Student: The target is the NAD-dependent 6-phosphogluconate dehydrogenase of Haloferax volcanii: MQLGVIGLGRMGRIVVDRVLDAGHEVVAFDLSAEAVAAAADAGAEPADSVADLVDRLGDDKRIWLMVPAGDAVDATLDDLDPHLDGDDVVVDGGNSHFEESVRRAEACSAAYLDCGTSGGPAGAELGFSLMVGGPQWAYDELTPVFDAVATGPDGHGHMGDSGSGHYVKMVHNGVEYALMQAYGEGFELLAEGRYDLDLESVAKTWNNGAVIRSWLLELCEEAFREEGSDLGDVDDHVAGGSTGTWTVQEALEQEVPVPLIYQSLAERFGSRADDRFSRRLANRLRYGFGRHEVARKDD

The starting binder is a nanobody, numbered sequentially rather than by an antibody scheme: QVQLVETGGGLVQPGGSLRLSCTASGFTFSKYAMNWVRQAPGKGLEWLSLISWSGWSTYYADSVKGRFTISRDNAKNTLYLQMNSLQPDDTAVYFCARLTFKENPYLRYRTYTFDVWGQGTQVTVSS

Predicted complex (target, then binder):
């Protein structure tokens, strides 16, 4: 089938490359001329605008968006919408908040599929896990494309109504935060505990038959292999957290307790500060209550 | 030396029109998407418009849609903003900015950012 792809960052190029490798045709556009040229070198048909991309697609247009979340998605849809009708399908493969995906689905002239995408750069070789929300018929129509982009037939699924794809992906990222924190705490105990351990060997052993095996644990093994068991000079400042924040916000709205996810997000925030007011006050209160000596900052 | 220089600002009456220019040097202008951004007195930056490298795709903030037109002449390395139906709340310093991308450390998505800015040109809309 013929697929339009708008947005040719690393993830968008993986979509292009996998769809081409499956024997489909791709028309590709990006705001970067270099990105368009690279996709063309890989076998895509280059377009010099969104309108040009649409003109190169036949009737019943199938268009995959891999643009940054936020205003870029809306701008691209505004540019597309005059050329779209109810027989066309648009896939939002980006990382939008699920409420924005519901709004866009209601406003879009085409059928709109919100597609949560997991796997990162490894998706080039392994394929992605795809969590798709929106109309069932549009999901079914795009199955040949999802088969190409996903890790396999079970690597994609229709989650439910509009917004459910990005919603399930959001929750996945919340769980990922909690798992990363749990692995981090376990390995820290091993690193600072009473035995002198080779943490690469521990991670390898755990990932070969233990109940807690995972892709995240494989990445732990790789990290210890590359950086050593002390993690070399890897910094303890943990950036990001937007999808984890969205997960916690939704849990509060639905009154569903997610304490491990809450705590993992809080640990990320705490990693960004060296001098915590709360700890200085707690330390001072020890003097006021128990007459303990108070540690003071150096001058 | 990569440089952007805005010209064409000035004083204009409400309902009036003004055309801004932005001249680029030191890089291959035709390979980059370009933007207009403004900053009203005491306010933060407000993105206004973007034009693709080819000039064929244009995007506008709701606040200026229908009144402002972005264009470019790649042969002259020049970006333009035609501003019509100007009102007092359009008073601001107007900047042109070159679009670039910042990849997420885990490569899940990219964000837009502006890596080269002009000095800005003052537009004042007053009776």
């Amino acid at each position: 089938m013929q697929l339009g792809v708008i947005g040719l960052g690393r993830m968008g190029r993986i979509v292009v490359d996998r769809v081409l490798d499956a024997g489909h045709e791709v028309v590709a556009f990006d705001l970067s001329a270099e990105a368009v040229a690279a996709a063309a070198d890989a076998g895509a048909e280059p377009a010099d605008s969104v309108a040009d991309l649409v003109d190169r697609l036949g009737d019943d247009k199938r268009i995959w968006l891999m643009v940054p979340a936020g205003d870029a998605v809306d701008a691209t849809l505004d540019d597309l919408d005059p050329h779209l009708d109810g027989d066309d399908v648009v896939v939002d493969g980006g990382n939008s908040h699920f409420e924005e995906s519901v709004r866009r689905a209601e406003a879009c002239s085409a059928a709109y599929l919100d597609c949560g995408t997991s796997g990162g750069p490894a998706g080039a070789e392994l394929g992605f896990s795809l969590m798709v929300g929106g109309p069932q018929w549009a999901y079914d129509e795009l199955t040949p494309v999802f088969d190409a982009v996903a890790t396999g037939p079970d690597g994609h699924g229709h989650m439910g109504d509009s917004g459910s794809g990005h919603y399930v992906k959001m929750v996945h990222n919340g769980v990922e935060y909690a798992l990363m924190q749990a692995y981090g705490e376990g390995f820290e105990l091993l690193a600072e505990g009473r035995y002198d351990l080779d943490l690469e060997s521990v991670a390898k052993t755990w990932n070969n038959g233990a109940v807690i095996r995972s892709w995240l644990l494989e990445l732990c093994e790789e990290a210890f292999r590359e950086e050593g068991s002390d993690l070399g000079d890897v910094d303890d400042h943990v950036a990001g957290g937007s999808t984890g924040t969205w997960t916690v916000q939704e849990a509060l709205e639905q009154e569903v307790p997610v304490p491990l996810i809450y705590q993992s997000l809080a640990e990320r925030f705490g990693s960004r500060a060296d001098d915590r007011f709360s700890r200085r006050l707690a330390n001072r209160l020890r003097y006021g209550f128990g007459r303990h000596e108070v540690a003071r900052k150096d001058d | 030396q990569v440089q952007l220089v805005e010209t064409g600002g000035g004083l204009v009456q409400p309902g009036g029109s003004l055309r801004l220019s932005c001249t680029a040097s030191g890089f291959t202008f035709s390979k980059y998407a370009m933007n207009w951004v403004r900053q009203a007195p005491g306010k933060g930056l407000e993105w206004l418009s973007l034009i693709s490298w080819s000039g064929w795709s244009t995007y506008y903030a709701d606040s200026v849609k229908g009144r402002f037109t972005i264009s470019r002449d790649n042969a002259k390395n020049t970006l333009y903003l035609q501003m019509n139906s100007l009102q007092p709340d359009d008073t601001a310093v107007y900047f042109c900015a070159r679009l670039t991308f910042k990849e997420n450390p885990y490569l899940r998505y990219r964000t837009y950012t502006f890596d080269v800015w002009g000095q800005g040109t003052q537009v004042t809309v007053s009776s």

What is the site like?

Tutor: On the target, it includes a glycine-rich loop leading into R10 and M11, the stretch from F29 to A33, and loops carrying D48, P68 and G94. A helix supplies D79. All structures and binding outcomes here are computational estimates, and none has been measured.

Student: What does R108S do in the binder's CDR3?

Tutor: The starting design has no reliable placement on the target, so R108 has no contacts to trust. Predicted binding is about the same with serine, and the parent, meaning the best design so far, stays. The placement remains too uncertain to interpret.

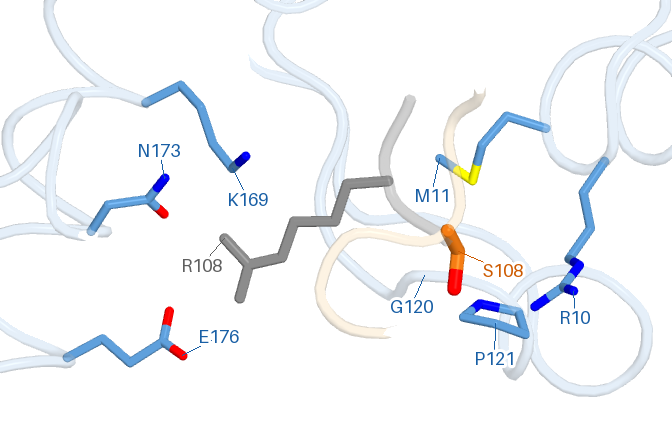
R108S near target R10, M11 and P121, with the old side chain gray, the new one orange and target residues blue. The close-ups each come from a single predicted structure, whose polar contacts are dashed; the text goes by what most predictions agree on, which may be fewer bonds.

Student: And F101R, in the same loop?

Tutor: The partners of F101 are equally uncertain. This variant is disfavored by the calculation and is dropped. With neither version docked convincingly, contacts cannot explain why.

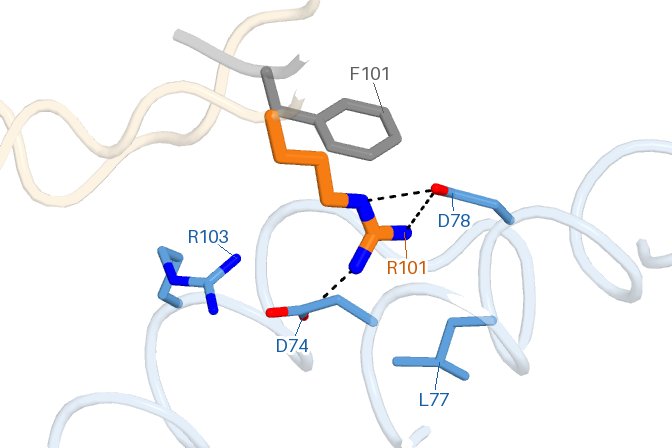
F101R, with the old binder laid onto the new pose, near target D74, L77, D78 and R103.

Student: What about R108G?

Tutor: Again, R108 has no dependable contacts. Predicted affinity rises sharply, and this variant becomes the parent. The binder now has a credible pose, with G108 just brushing target R10, M11 and P121. Since serine did not help, shedding arginine's charge and length seems insufficient. The loop may need a backbone shape that glycine allows, or have no room for even a small side chain.

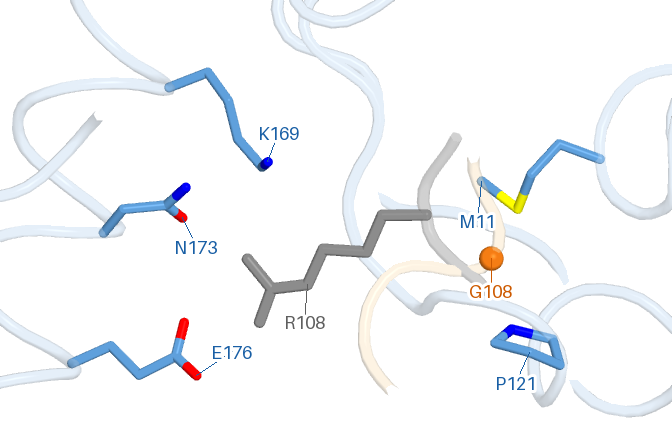
R108G with target M11, P121, K169, N173 and E176.

Student: How does W56T fare in CDR2?

Tutor: W56 rests against target S49. The calculation is essentially indifferent to the edit, so the parent stays. T56 hydrogen-bonds to the backbone of target D48, binder W53 meets target V36, and the backbone of binder P105 bonds to target R10. However, binder S57 loses its bond to the target V50 backbone, so gains and losses may cancel.

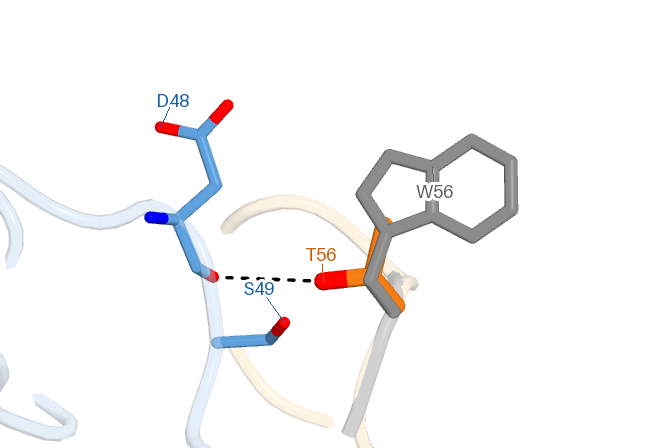
W56T beside target D48 and S49.

Student: What happens with F101K?

Tutor: In this parent, F101 only grazes target D30, L31 and S32. Predicted binding is far weaker with lysine, so phenylalanine stays. The variant no longer has a reliable pose. Both positively charged replacements have fared badly, which suggests that the ring supports the loop's shape or that charge is poorly tolerated here. Light contact does not make a residue dispensable.

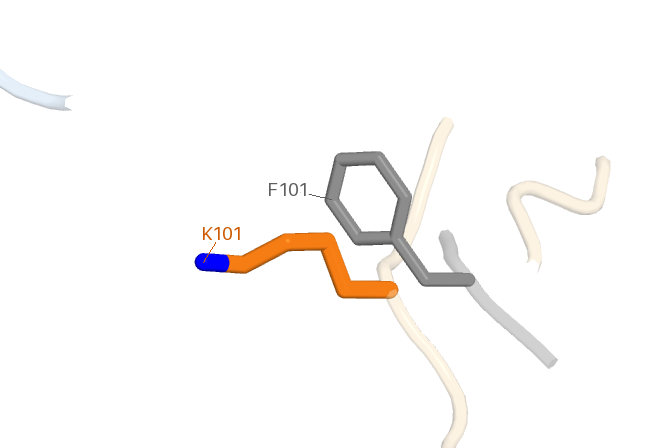
F101K, with the old binder laid onto the new pose and no target residue close enough to draw.

Student: And Y112M in CDR3?

Tutor: Y112 lies against target L31, P68 and A72. Predicted affinity hardly moves, and the edit is not kept. Methionine retains only A72, but binder F101 picks up target P68 and binder W53 reaches target V36. Those nonpolar contacts may compensate for the missing ring.

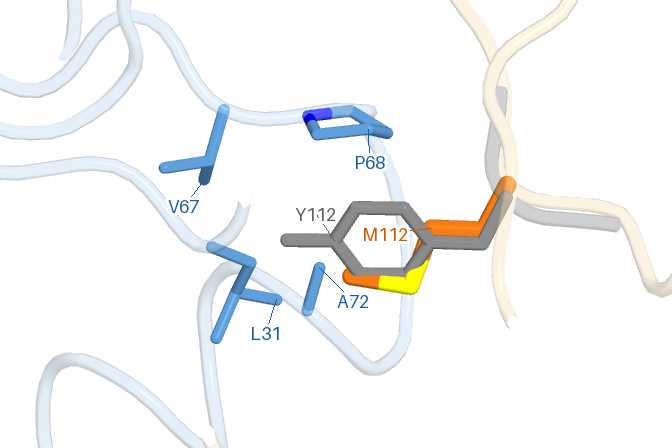
Y112M among target L31, V67, P68 and A72.

Student: What does W56G do?

Tutor: The parent still has W56 against target S49. Glycine is predicted to stabilize the complex greatly, making R108G+W56G the parent. G56 itself scarcely reaches S49, but binder W53 now packs against target F29, and the backbone of binder P105 bonds to target R10. Threonine brought no such benefit, so glycine's flexibility or minimal size probably lets CDR2 settle and its neighbors make the contacts.

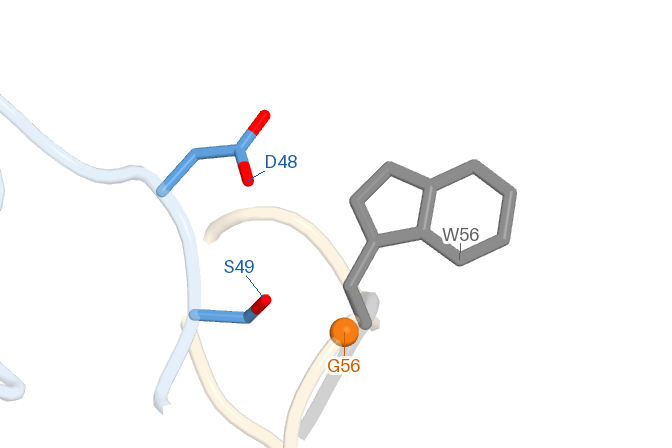
W56G beside target D48 and S49.

Student: How about L107K in CDR3?

Tutor: L107 lightly touches target M11, G120 and P121. Predicted binding is effectively unchanged, and leucine stays. Lysine also skims target N173 and T243. Binder Y106 gains a hydrogen bond to target E176 while binder P105 loses its bond to target R10, plausibly an even trade.

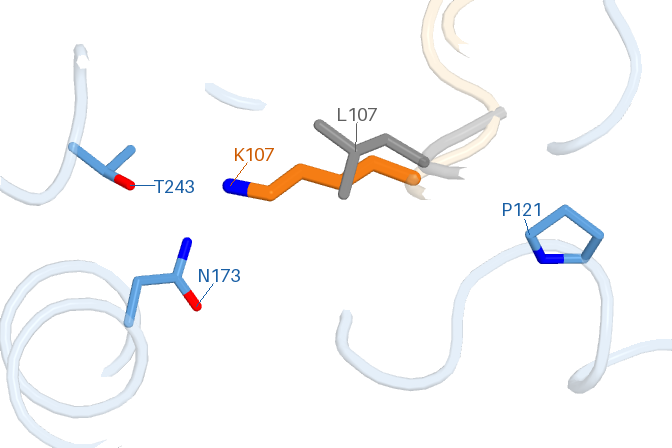
L107K near target P121, N173 and T243.

Student: And Y109F, two residues along?

Tutor: Y109 sits against target M11, G94 and N95. The calculation shows no real preference, so the parent stands. Phenylalanine keeps the same partners, although the binder loses the W53 contact with target F29 and the P105 bond to target R10. In this parent, the ring appears to matter more than its hydroxyl.

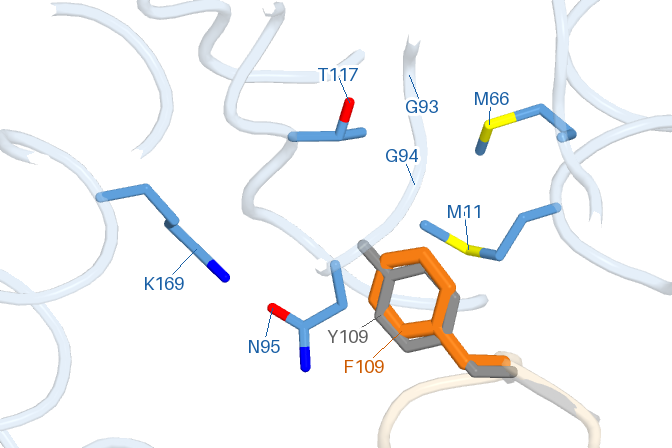
Y109F with target M11, M66, G93, G94 and N95.

Student: What comes of L107V?

Tutor: L107 still makes its glancing contacts with target M11, G120 and P121. Predicted affinity stays level, and the edit is set aside. Valine keeps those contacts. Elsewhere, binder A33 leaves target L31, binder W53 leaves target F29, and binder E103 loses its bond to the target R10 backbone. The contacts do not explain why these losses cost so little.

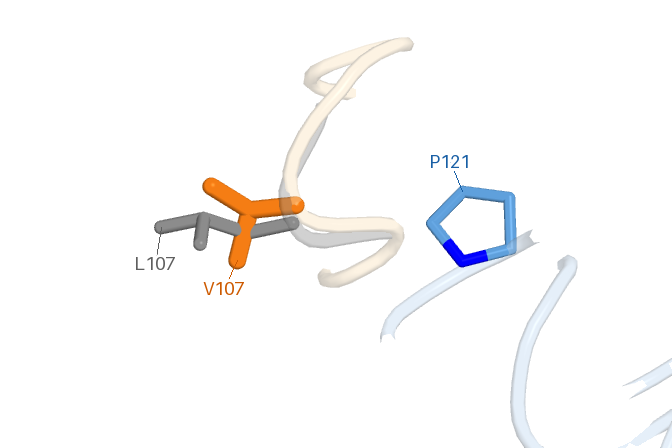
L107V beside target P121.

Student: And L107T?

Tutor: It replaces the same leucine, at the fringe of target M11, G120 and P121. Threonine is slightly favored by the calculation and joins the parent. Its own contacts remain faint, but binder Y109 adds packing with target M66 and a hydrogen bond to the target G93 backbone. Binder E103 trades its bond to the target R10 backbone for a salt bridge with that residue, while binder P105 lets go of it. Valine is similar in shape, so threonine's hydroxyl may be subtly adjusting the loop.

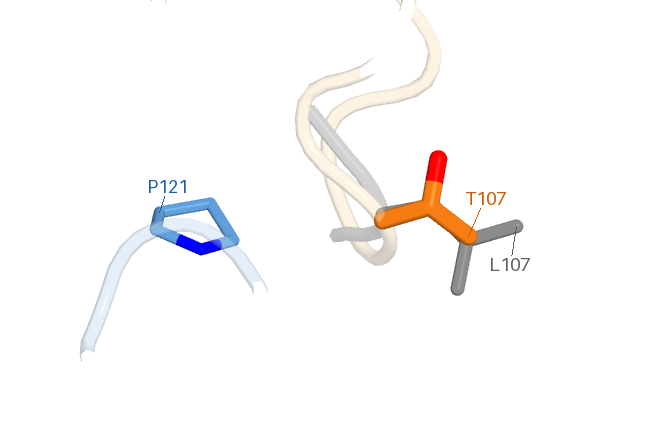
L107T beside target P121.

Student: What does E103Q do to the binder?

Tutor: E103 both packs against target R10 and pairs with its charge. Predicted binding is much the same with glutamine, and the parent is retained. The packing survives without the salt bridge, suggesting that the charge pair adds little, as is common where water competes for it.

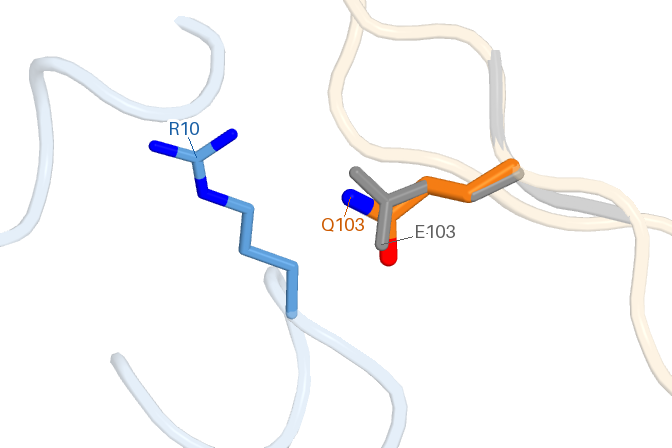
E103Q beside target R10.

Student: How does Y112F compare?

Tutor: Y112 still covers target L31, P68 and A72. The edit is predicted to leave stability about where it was, so tyrosine stays. Phenylalanine covers the same patch, and binder Y106 gains a bond to target E176. Together with the methionine variant, this suggests a tolerant hydrophobic position that needs no hydroxyl.

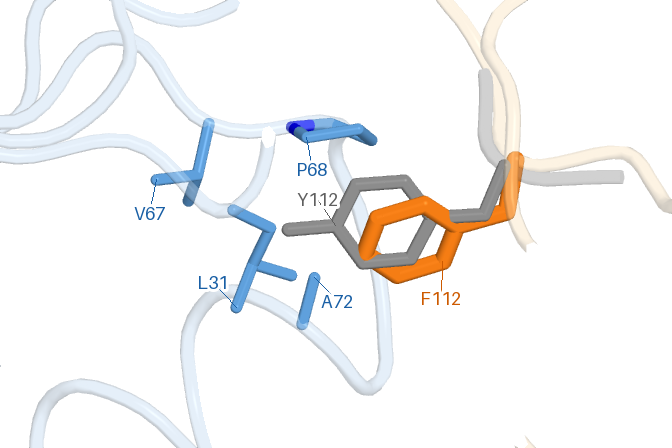
Y112F among target L31, V67, P68 and A72.

Student: What about S57R in CDR2?

Tutor: S57 hydrogen-bonds to target D79 and to the backbone of target V50. Predicted affinity falls steeply, and serine stays. Arginine packs against D79 and forms a salt bridge with it, but the V50 bond is gone. Binder K31 shifts from target A33 to a salt bridge with target E34, and binder Y106 bonds to target E176. Meanwhile, binder A33 and S54 lose their packing with target L31 and D48, respectively. The long side chain probably displaces a closely fitted loop, at a cost the new charge pairs cannot repay.

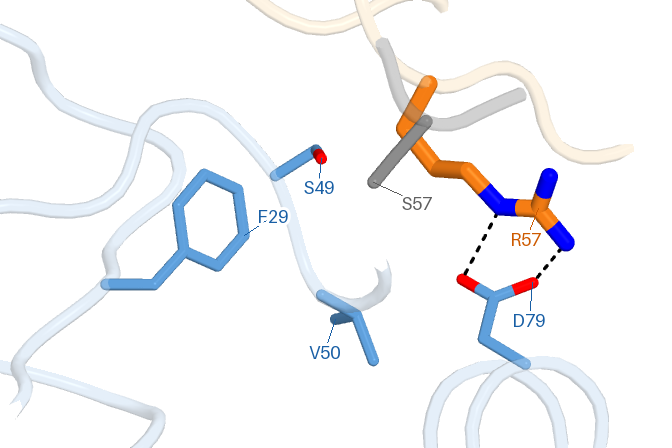
S57R with target F29, S49, V50 and D79.

Student: Where does that leave the design?

Tutor: The best overall is R108G+W56G+L107T, with far stronger predicted binding than the start and a confidently modelled interface. Its sequence is: QVQLVETGGGLVQPGGSLRLSCTASGFTFSKYAMNWVRQAPGKGLEWLSLISWSGGSTYYADSVKGRFTISRDNAKNTLYLQMNSLQPDDTAVYFCARLTFKENPYTGYRTYTFDVWGQGTQVTVSS

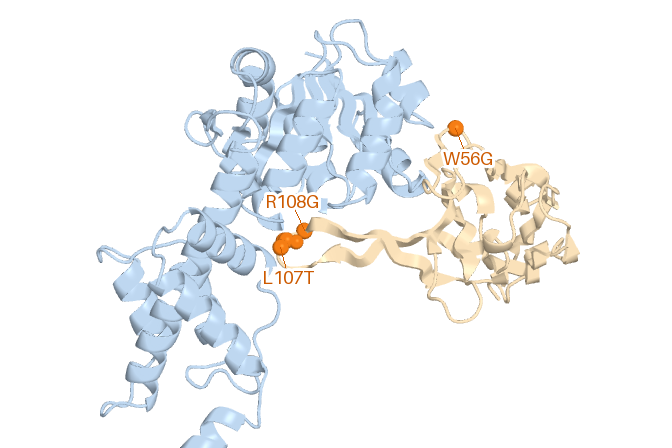
The whole final complex, with the target pale blue, the binder pale orange and the side chains changed by R108G+W56G+L107T as orange spheres.

Student: What does this target want from a binder?

Tutor: The predictions favor nonpolar side chains around target L31, supplied by binder A33, L50, W53, L99 and Y112. W53 also spans target F29, V36 and D48. Small hydroxyl residues at binder 54 and 57 bond to the target backbone, while binder S57 and Y59 engage target D79. In CDR3, an aromatic ring at 109 lies against target M11, and R110 pairs with target D30. Several of these positions, including 53, 59 and 110, are never edited, so their roles rest on modelled contacts alone.

The strongest predicted preferences are for glycine at binder 56 and 108, apparently letting neighboring residues fit, with a slight preference for threonine at 107. Binder 112 accepts other sizable hydrophobic residues, and 103 can do without its charge. The predictions argue against a positive residue in place of F101 and against arginine at 57, even though it offers a salt bridge.